A phenylalanine in a loop, with a lysine right beside it, marks the site on our target, a CENP-V/GFA domain-containing protein from Sistotremastrum. The binder is a nanobody. All structures and outcomes here are computed predictions, and none comes from an assay.

Target sequence: MSTPAAAEPASQTYKGHCHCGKFAYEFKHPSLDEYKAMTCNCSICSRKAYVHSKFLPVDDITFTSGSREELSKYIWKNGVVHHLFCPVDGCAVGAYVAPQNAMSINLNNVEDIDIAKVDKFMNNGKDS

Starting nanobody: QVQLVESGGGLVQAGGSLRLSCTASGRTEYVQFMAWFRQAPGKERDRVSAINDDGRIIWYHDSVKGRFTISRDNAKNTVYLQMNSLKPEDTAVYYCAASLGFGFDDDDYVDYWGQGTQVTVSS

Backbone model:
């Protein structure tokens, strides 16, 4: 149960897409001006160069072109993690975690933000 | 950077209830998930339940579904585990955990642990 605490940033709608445009999506997220995005040093996250959004229930992500089911996936951790990407251009869309039915969005694909100015921290994932 | 303090453990008869609390302090704004784990004597530590920062993503181990409820109060930086219909096999040290990253099925990516609180369920 959450409360309207003073530290909770306002949410807004963000739009993302792969480079070729086959996949496009919208999602609500706390303002990226006030959100510290996760990066991860595990080998797959490093190779994908993710800047992760917060974890979102999949129903919070609305595809306006294509669908989540049409994305290519690389299945990791005995089916637990699905790395979703565009089959046409290879753009990493996000990381889906099956037990939680939730995923992060790769913020590098989000329109109208300056990704270099998004605050980031590194999570230590390489030991798993 | 994040400290976790559990409370609410104790001795209870089978069929009874307990509520565990875990209060987080420090740089809690980066915590993506909080979770309860438990470890019975001679067993590995198992994840019991998890909840994300806004409470909209919740996970339960199958052995506790329908009996345990995880919740949070962000104004107090506190996560709760309401444990109902307790069984002797629920006896364990219960640990609060916090993750800055992904919450997977195992204890991968737990960044911070509490010291644990004992729960003992007698028949």
């Amino acid at each position: 149960m959450s409360t309207p605490a003073a530290a909770e940033p306002a949410s807004q709608t963000y739009k993302g897409h792969c480079h070729c445009g086959k996949f496009a999506y919208e999602f609500k997220h706390p303002s990226l001006d006030e959100y510290k995005a996760m990066t991860c040093n595990c080998s797959i996250c490093s190779r994908k160069a993710y800047v992760h959004s917060k974890f979102l229930p999949v129903d919070d992500i609305t595809f306006t072109s294509g669908s989540r089911e049409e994305l290519s996936k690389y299945i990791w951790k005995n089916g637990v993690v699905h790395h979703l990407f565009c089959p046409v251009d290879g753009c990493a869309v996000g990381a889906y975690v099956a037990p939680q039915n939730a995923m992060s969005i790769n913020l590098n694909n989000v329109e109208d933000i300056d990704i270099a100015k998004v605050d980031k921290f590194m999570n230590n994932g390489k030991d798993s | 950077q994040v400290q976790l303090v559990e409370s609410g453990g104790g001795l209870v008869q089978a069929g009874g209830s307990l509520r565990l609390s875990c209060t987080a302090s420090g740089r809690t704004e980066y915590v993506q998930f909080m979770a309860w784990f438990r470890q019975a004597p001679g067993k590995e530590r198992d994840r019991v339940s998890a909840i994300n920062d806004d409470g909209r993503i919740i996970w339960y181990h199958d052995s506790v579904k329908g009996r345990f409820t995880i919740s949070r109060d962000n104004a107090k930086n506190t996560v709760y585990l309401q444990m109902n219909s307790l069984k002797p096999e629920d006896t364990a040290v219960y640990y609060c955990a916090a993750s800055l990253g992904f919450g997977f099925d195992d204890d991968d990516y737990v960044d911070y642990w509490g010291q644990g609180t004992q729960v003992t369920v007698s028949s």

Numbering runs sequentially along each chain and follows no antibody scheme. Each design is made from the template, the best design so far.

## L100A

The binder's L100, in CDR3, rests against the target's F121. What happens when L100A trims it to a methyl group?

By the model, the design is about as likely to bind as before, so the template stays. A100 lies against the target's N123, and the binder's W59 gains a hydrogen bond to the backbone of target P99. Leucine's bulk appears dispensable.

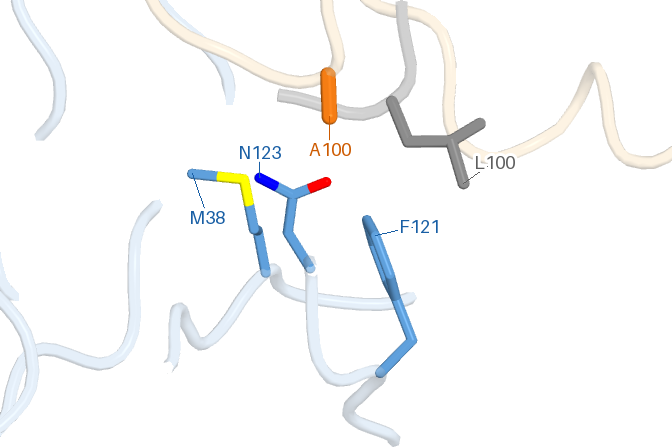
L100A near target M38, F121 and N123, with the old side chain gray, the new one orange and target residues blue. These views use one predicted model apiece and draw its polar contacts as dashes; the text goes by what most predictions agree on, which may be fewer bonds.

## G103N and D111E

In CDR3, G103 grazes the target's V97 and Q100, and D111 grazes its N123. Do the larger side chains of G103N and D111E make a difference?

The modelled likelihood of binding hardly moves, and neither mutation is kept. N103 only brushes target Q100, E111 only brushes N123, and the binder's D105 leaves target P99. Neither new residue seems to find a firm partner.

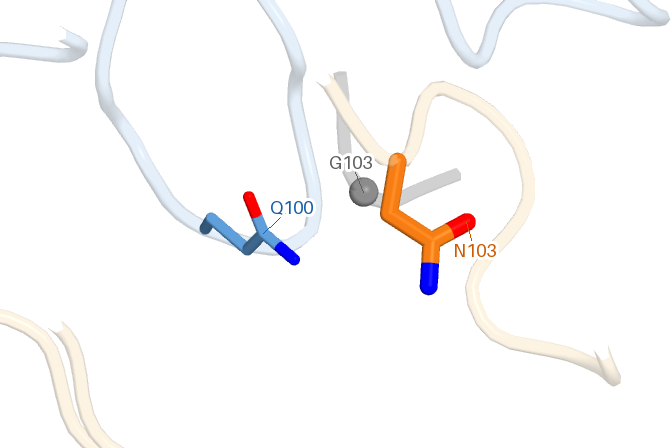
G103N beside target Q100.

## D105I

D105 in CDR3 lies against the target's V80 and P99. How does D105I, exchanging a carboxylate for a branched hydrocarbon, fare?

This design is more likely to bind, by the model, and becomes the template. I105 meets the target's K77, V80 and V81. The valines probably suit isoleucine better than a charge that must shed water to approach them.

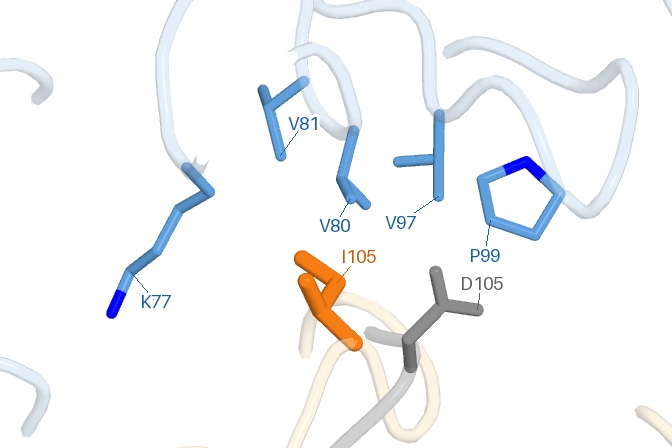
D105I among target K77, V80, V81, V97 and P99.

## D54E and R56M

In CDR2, D54 forms a salt bridge with target K54, while R56 bridges to target D60 and leans on P57. What follows from D54E together with R56M?

The model finds the design far less likely to bind, and it is dropped. No reliable placement of the binder emerges, so new contacts cannot be read. Methionine cannot form arginine's salt bridge, a plausible cost, but either mutation could be responsible.

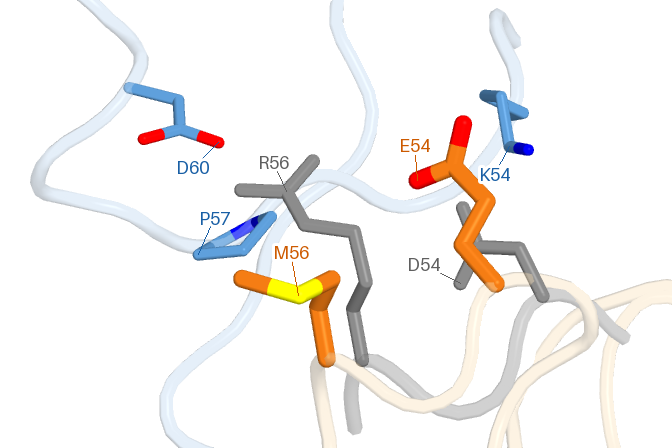
D54E and R56M with target K54, P57 and D60.

## L100A and D111Q

Back in CDR3, L100 still contacts target F121, and D111 just reaches target N123. What if L100A comes paired with D111Q?

Binding becomes more likely, by the model, and both mutations enter the template. A100 keeps the F121 contact, and Q111 hydrogen-bonds to N123. The binder's Q32 also engages target K54 and the F55 backbone, while its G103 loses a backbone hydrogen bond to target Q100. The new amide may help, but it is never tested alone.

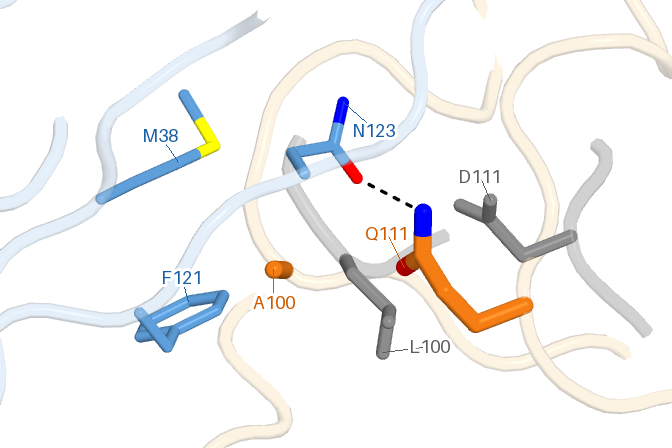
L100A and D111Q near target M38, F121 and N123.

## Q32L

Q32, in CDR1, now lies along target K54 and hydrogen-bonds to the backbone of F55. What does Q32L, similar in size but nonpolar, do?

It leaves the design far less likely to bind, by the model, so Q32 stays. L32 merely skims the target's Y35 and F121, and the binder's Y30 loses its hydrogen bond to target K36. Leucine's inability to bond to the backbone is a likely cause.

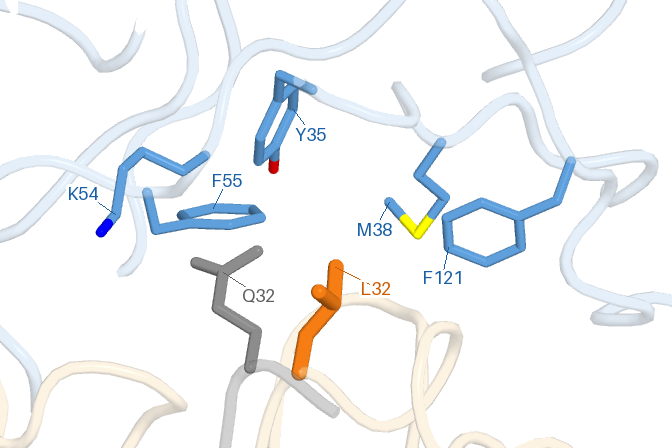
Q32L with target Y35, K54, F55 and F121.

## Y30F and Q32N

Y30 in CDR1 hydrogen-bonds to target K36 and rests on K36 and F121, while Q32 holds target K54 and F55. Y30F removes a hydroxyl, and Q32N shortens the amide's reach. What is their joint effect?

By the model, this pair is less likely to bind, and the template stands. F30 retains only F121, and N32 scarcely reaches F55. Both hydrogen bonds are gone, and either loss could explain the result.

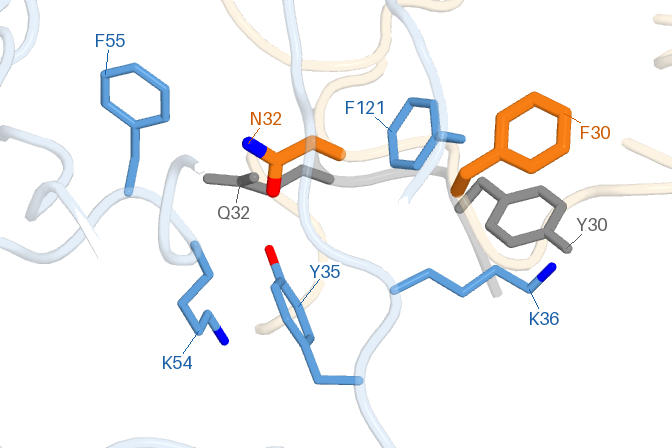
Y30F and Q32N near target K36, K54, F55 and F121.

## N52D

N52 in CDR2 makes only glancing contact with target F55. Does adding a negative charge through N52D matter?

The design is neither more nor less likely to bind to any clear degree, by the model, and is not kept. D52 has no lasting target contact, which suggests that this position contributes little directly.

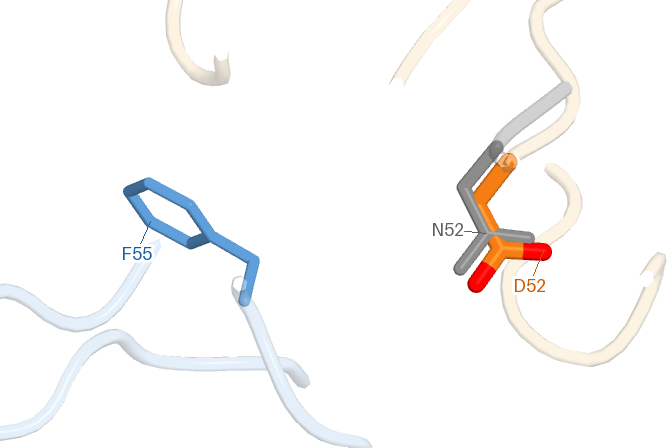
N52D beside target F55.

## R56I

R56 in CDR2 leans on target P57 and pairs with D60. How does the hydrophobic mutation R56I turn out?

The model rates it less likely to bind, so arginine remains. I56 hardly meets P57, the salt bridge disappears, and the binder's I57 loses target A102, although CDR3 gains contacts. Arginine's charge and reach seem useful, consistent with the earlier design containing R56M.

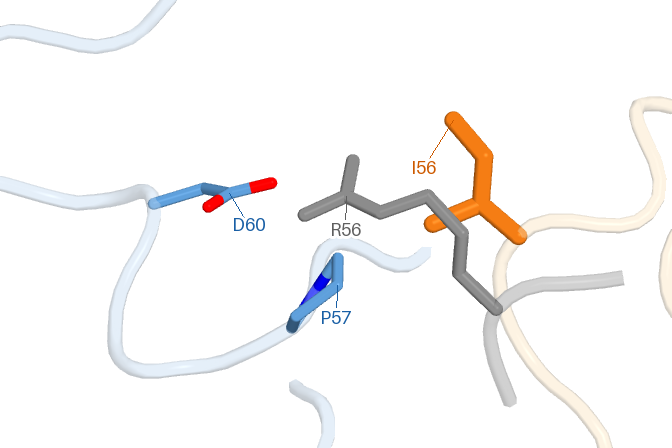
R56I with target P57 and D60.

## Y30E and F104D

Y30 in CDR1 contacts target K36 and F121, while F104 in CDR3 only brushes target Q100. What happens when Y30E and F104D replace both rings with acids?

The result is more likely to bind, by the model, and is the new template. E30 forms a salt bridge with K36 while retaining F121, and D104 hydrogen-bonds to Q100. The binder's A100, F102 and I105 gain contacts with target M38, V81 and V97, respectively. Each acid finds a suitable polar partner, so either or both may contribute.

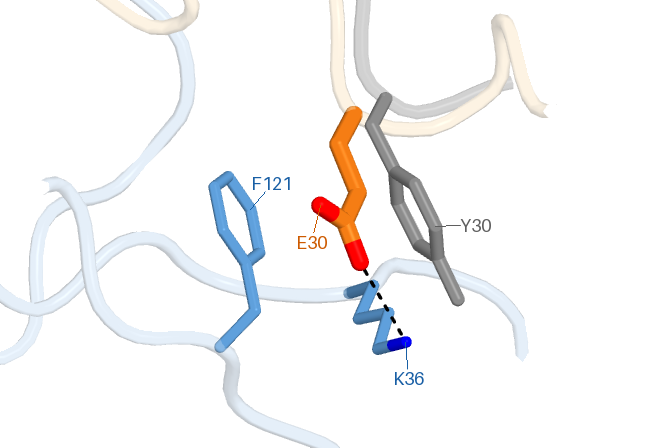
Y30E near target K36 and F121.

## F33S and Y109S

F33 in CDR1 sits against target F55 and Q100. Y109 in CDR3 covers target C42, G125 and S128, and hydrogen-bonds to S128. How do the small polar substitutions F33S and Y109S fare?

By the model, binding is far less likely, and both are discarded. Neither serine holds a stable contact, and the binder's F102 and D104 lose their links to target M38 and Q100, respectively. Serine is probably too small to replace these rings, though their separate importance is unresolved.

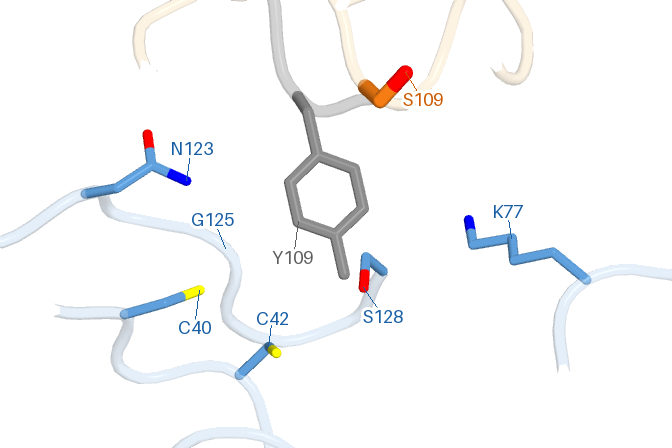
Y109S with target C42, G125 and S128.

## D53T and Y109W

D53 in CDR2 forms a salt bridge with target K54, and Y109 lies over target C42, G125 and S128. What comes of removing a charge with D53T while enlarging a ring with Y109W?

This design is far less likely to bind, by the model, and the template is unchanged. T53 hydrogen-bonds to target E8, which now lies near the binder's similarly charged D54, and W109 moves to target V81. The lost bridge, the repulsion and the relocated ring are all possible causes.

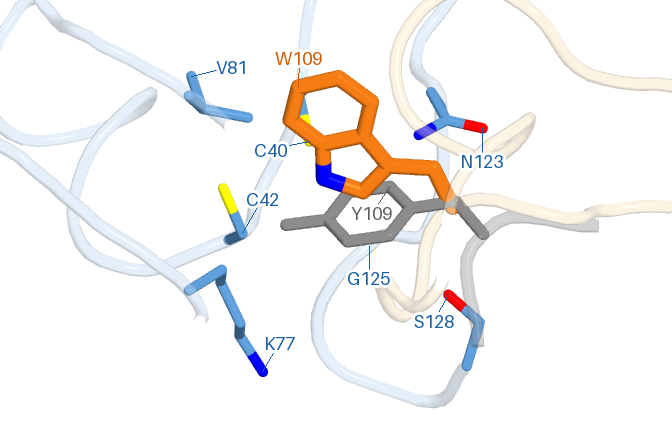
Y109W with target C42, V81, G125 and S128.

## D106Y

D106 in CDR3 makes a salt bridge with target K77. What does D106Y, exchanging that charge for an aromatic ring, bring?

The model makes this design more likely to bind, and it takes over as the template. Y106 lies across the target's K77, V80 and V81, and the binder's W59 meets target Q100. Meanwhile I105 gives up target V80, and Q111 loses its hydrogen bond to target N123. Covering the valines and the lysine's hydrocarbon stem apparently outweighs those losses and the salt bridge.

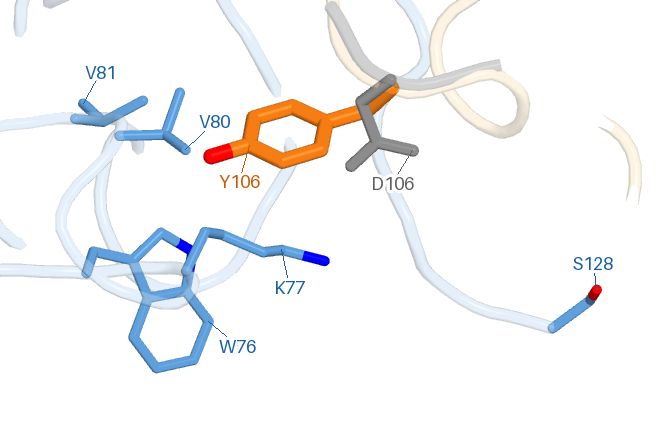
D106Y among target W76, K77, V80 and V81.

## Y106R

With Y106 now spanning target K77, V80 and V81, how does the long, positive side chain of Y106R compare?

It makes binding far less likely, by the model, so tyrosine stays. R106 puts its charge close to K77, and the binder's F102 and Y109 lose contacts. Repulsion and lost packing probably both play a part.

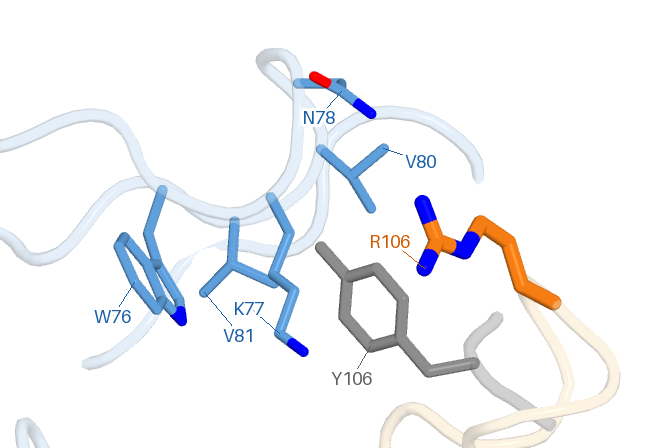
Y106R near target K77, V80 and V81.

## F102H

F102 in CDR3 nestles among the target's M38, H52, F55, V81, A95 and V97. What is the effect of F102H, with its smaller, more polar ring?

By the model, the design is far less likely to bind, and it is set aside. H102 only grazes F55 and V97, and the binder's I105, Y106 and Y109 lose contacts too. This largely hydrophobic pocket probably offers histidine little in return for leaving water.

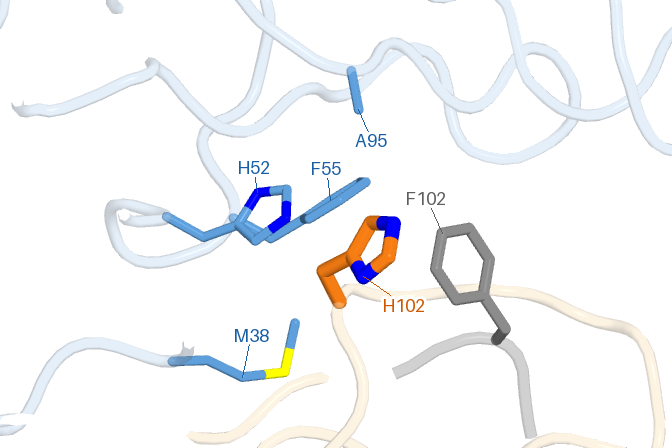
F102H with target M38, H52, F55 and A95, the old binder laid onto the new pose.

## Y106A

Y106 still rests on target K77, V80 and V81. What happens when Y106A removes the ring without adding a charge?

The modelled outcome is a design far less likely to bind, so Y106 is retained. A106 makes no persistent target contact. This suggests that the ring's packing matters in itself, and that repulsion is only part of arginine's problem here.

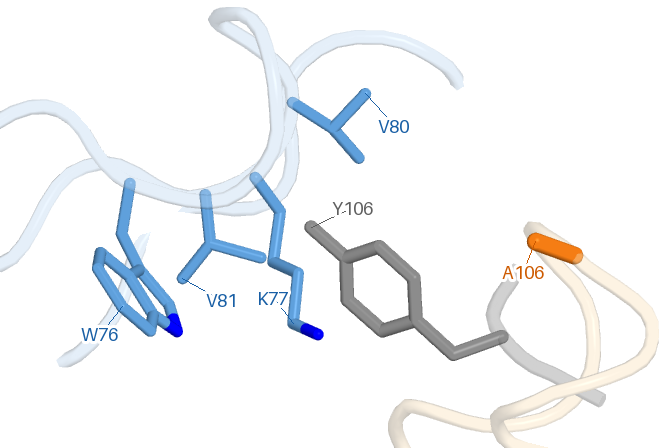
Y106A beside target W76, K77, V80 and V81.

## D104R

D104 in CDR3 hydrogen-bonds to target Q100. How does the interface respond when D104R lengthens the side chain and reverses its charge?

The nanobody is far less likely to bind, by the model, and D104 stays. The binder shifts position, R104 just skims target N123 and G125, and the binder's F102 and I105 lose hydrophobic contacts. Since earlier templates tolerate phenylalanine here, arginine's charge or reach may matter beyond the missing hydrogen bond.

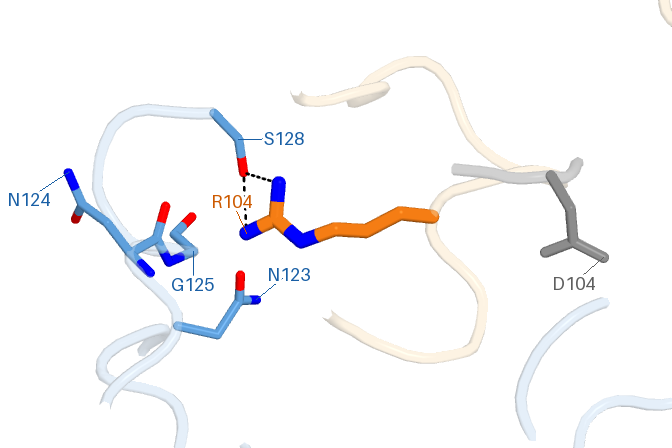
D104R near target N123, N124, G125 and S128, the old binder laid onto the new pose.

## What the target wants

The best design is the template established by D106Y, carrying Y30E, L100A, F104D, D105I, D106Y and D111Q. By the model, it is far more likely to bind than the starting nanobody, and its interface is predicted with confidence.

Final nanobody: QVQLVESGGGLVQAGGSLRLSCTASGRTEEVQFMAWFRQAPGKERDRVSAINDDGRIIWYHDSVKGRFTISRDNAKNTVYLQMNSLKPEDTAVYYCAASAGFGDIYDDYVQYWGQGTQVTVSS

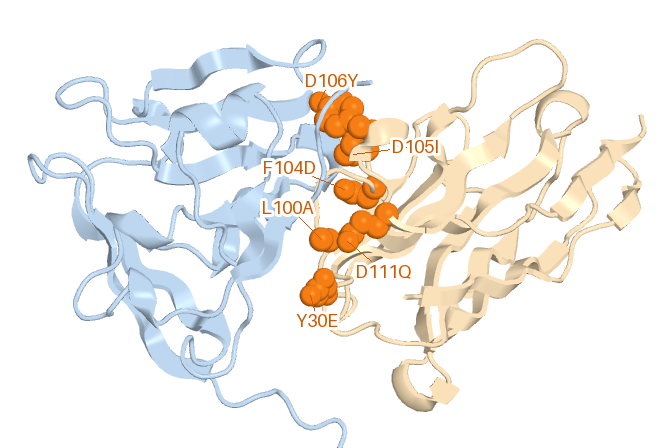
The final complex, with the target pale blue, the binder pale orange and side chains that differ from the start as orange spheres.

The predictions favor a hydrophobic center in CDR3: phenylalanine at 102 in the pocket around target F55, isoleucine at 105 against target V97 and P99, and tyrosine at 106 across target K77, V80 and V81. The binder's F33 and I57 also cover target F55, and its Y109 covers target C42 and G125, though none of these is tested alone.

Around that center, they favor matched polar partners: an acid at 30 for target K36, glutamine at 32 for the F55 backbone, aspartates at 53 and 54 for K54, arginine at 56 for D60, and aspartate at 104 for Q100. The evidence at 30, 53 and 54 comes only from paired mutations. Binder positions 52, 100, 103 and 111 appear more tolerant.

The predictions argue against shrinking the central rings or making them more polar, removing the polar groups at 32 and 56, and placing arginine at 104 or 106. A salt bridge is not always the preferred contact, however: where the target's K77 adjoins valines, they favor an aromatic ring that covers the whole patch.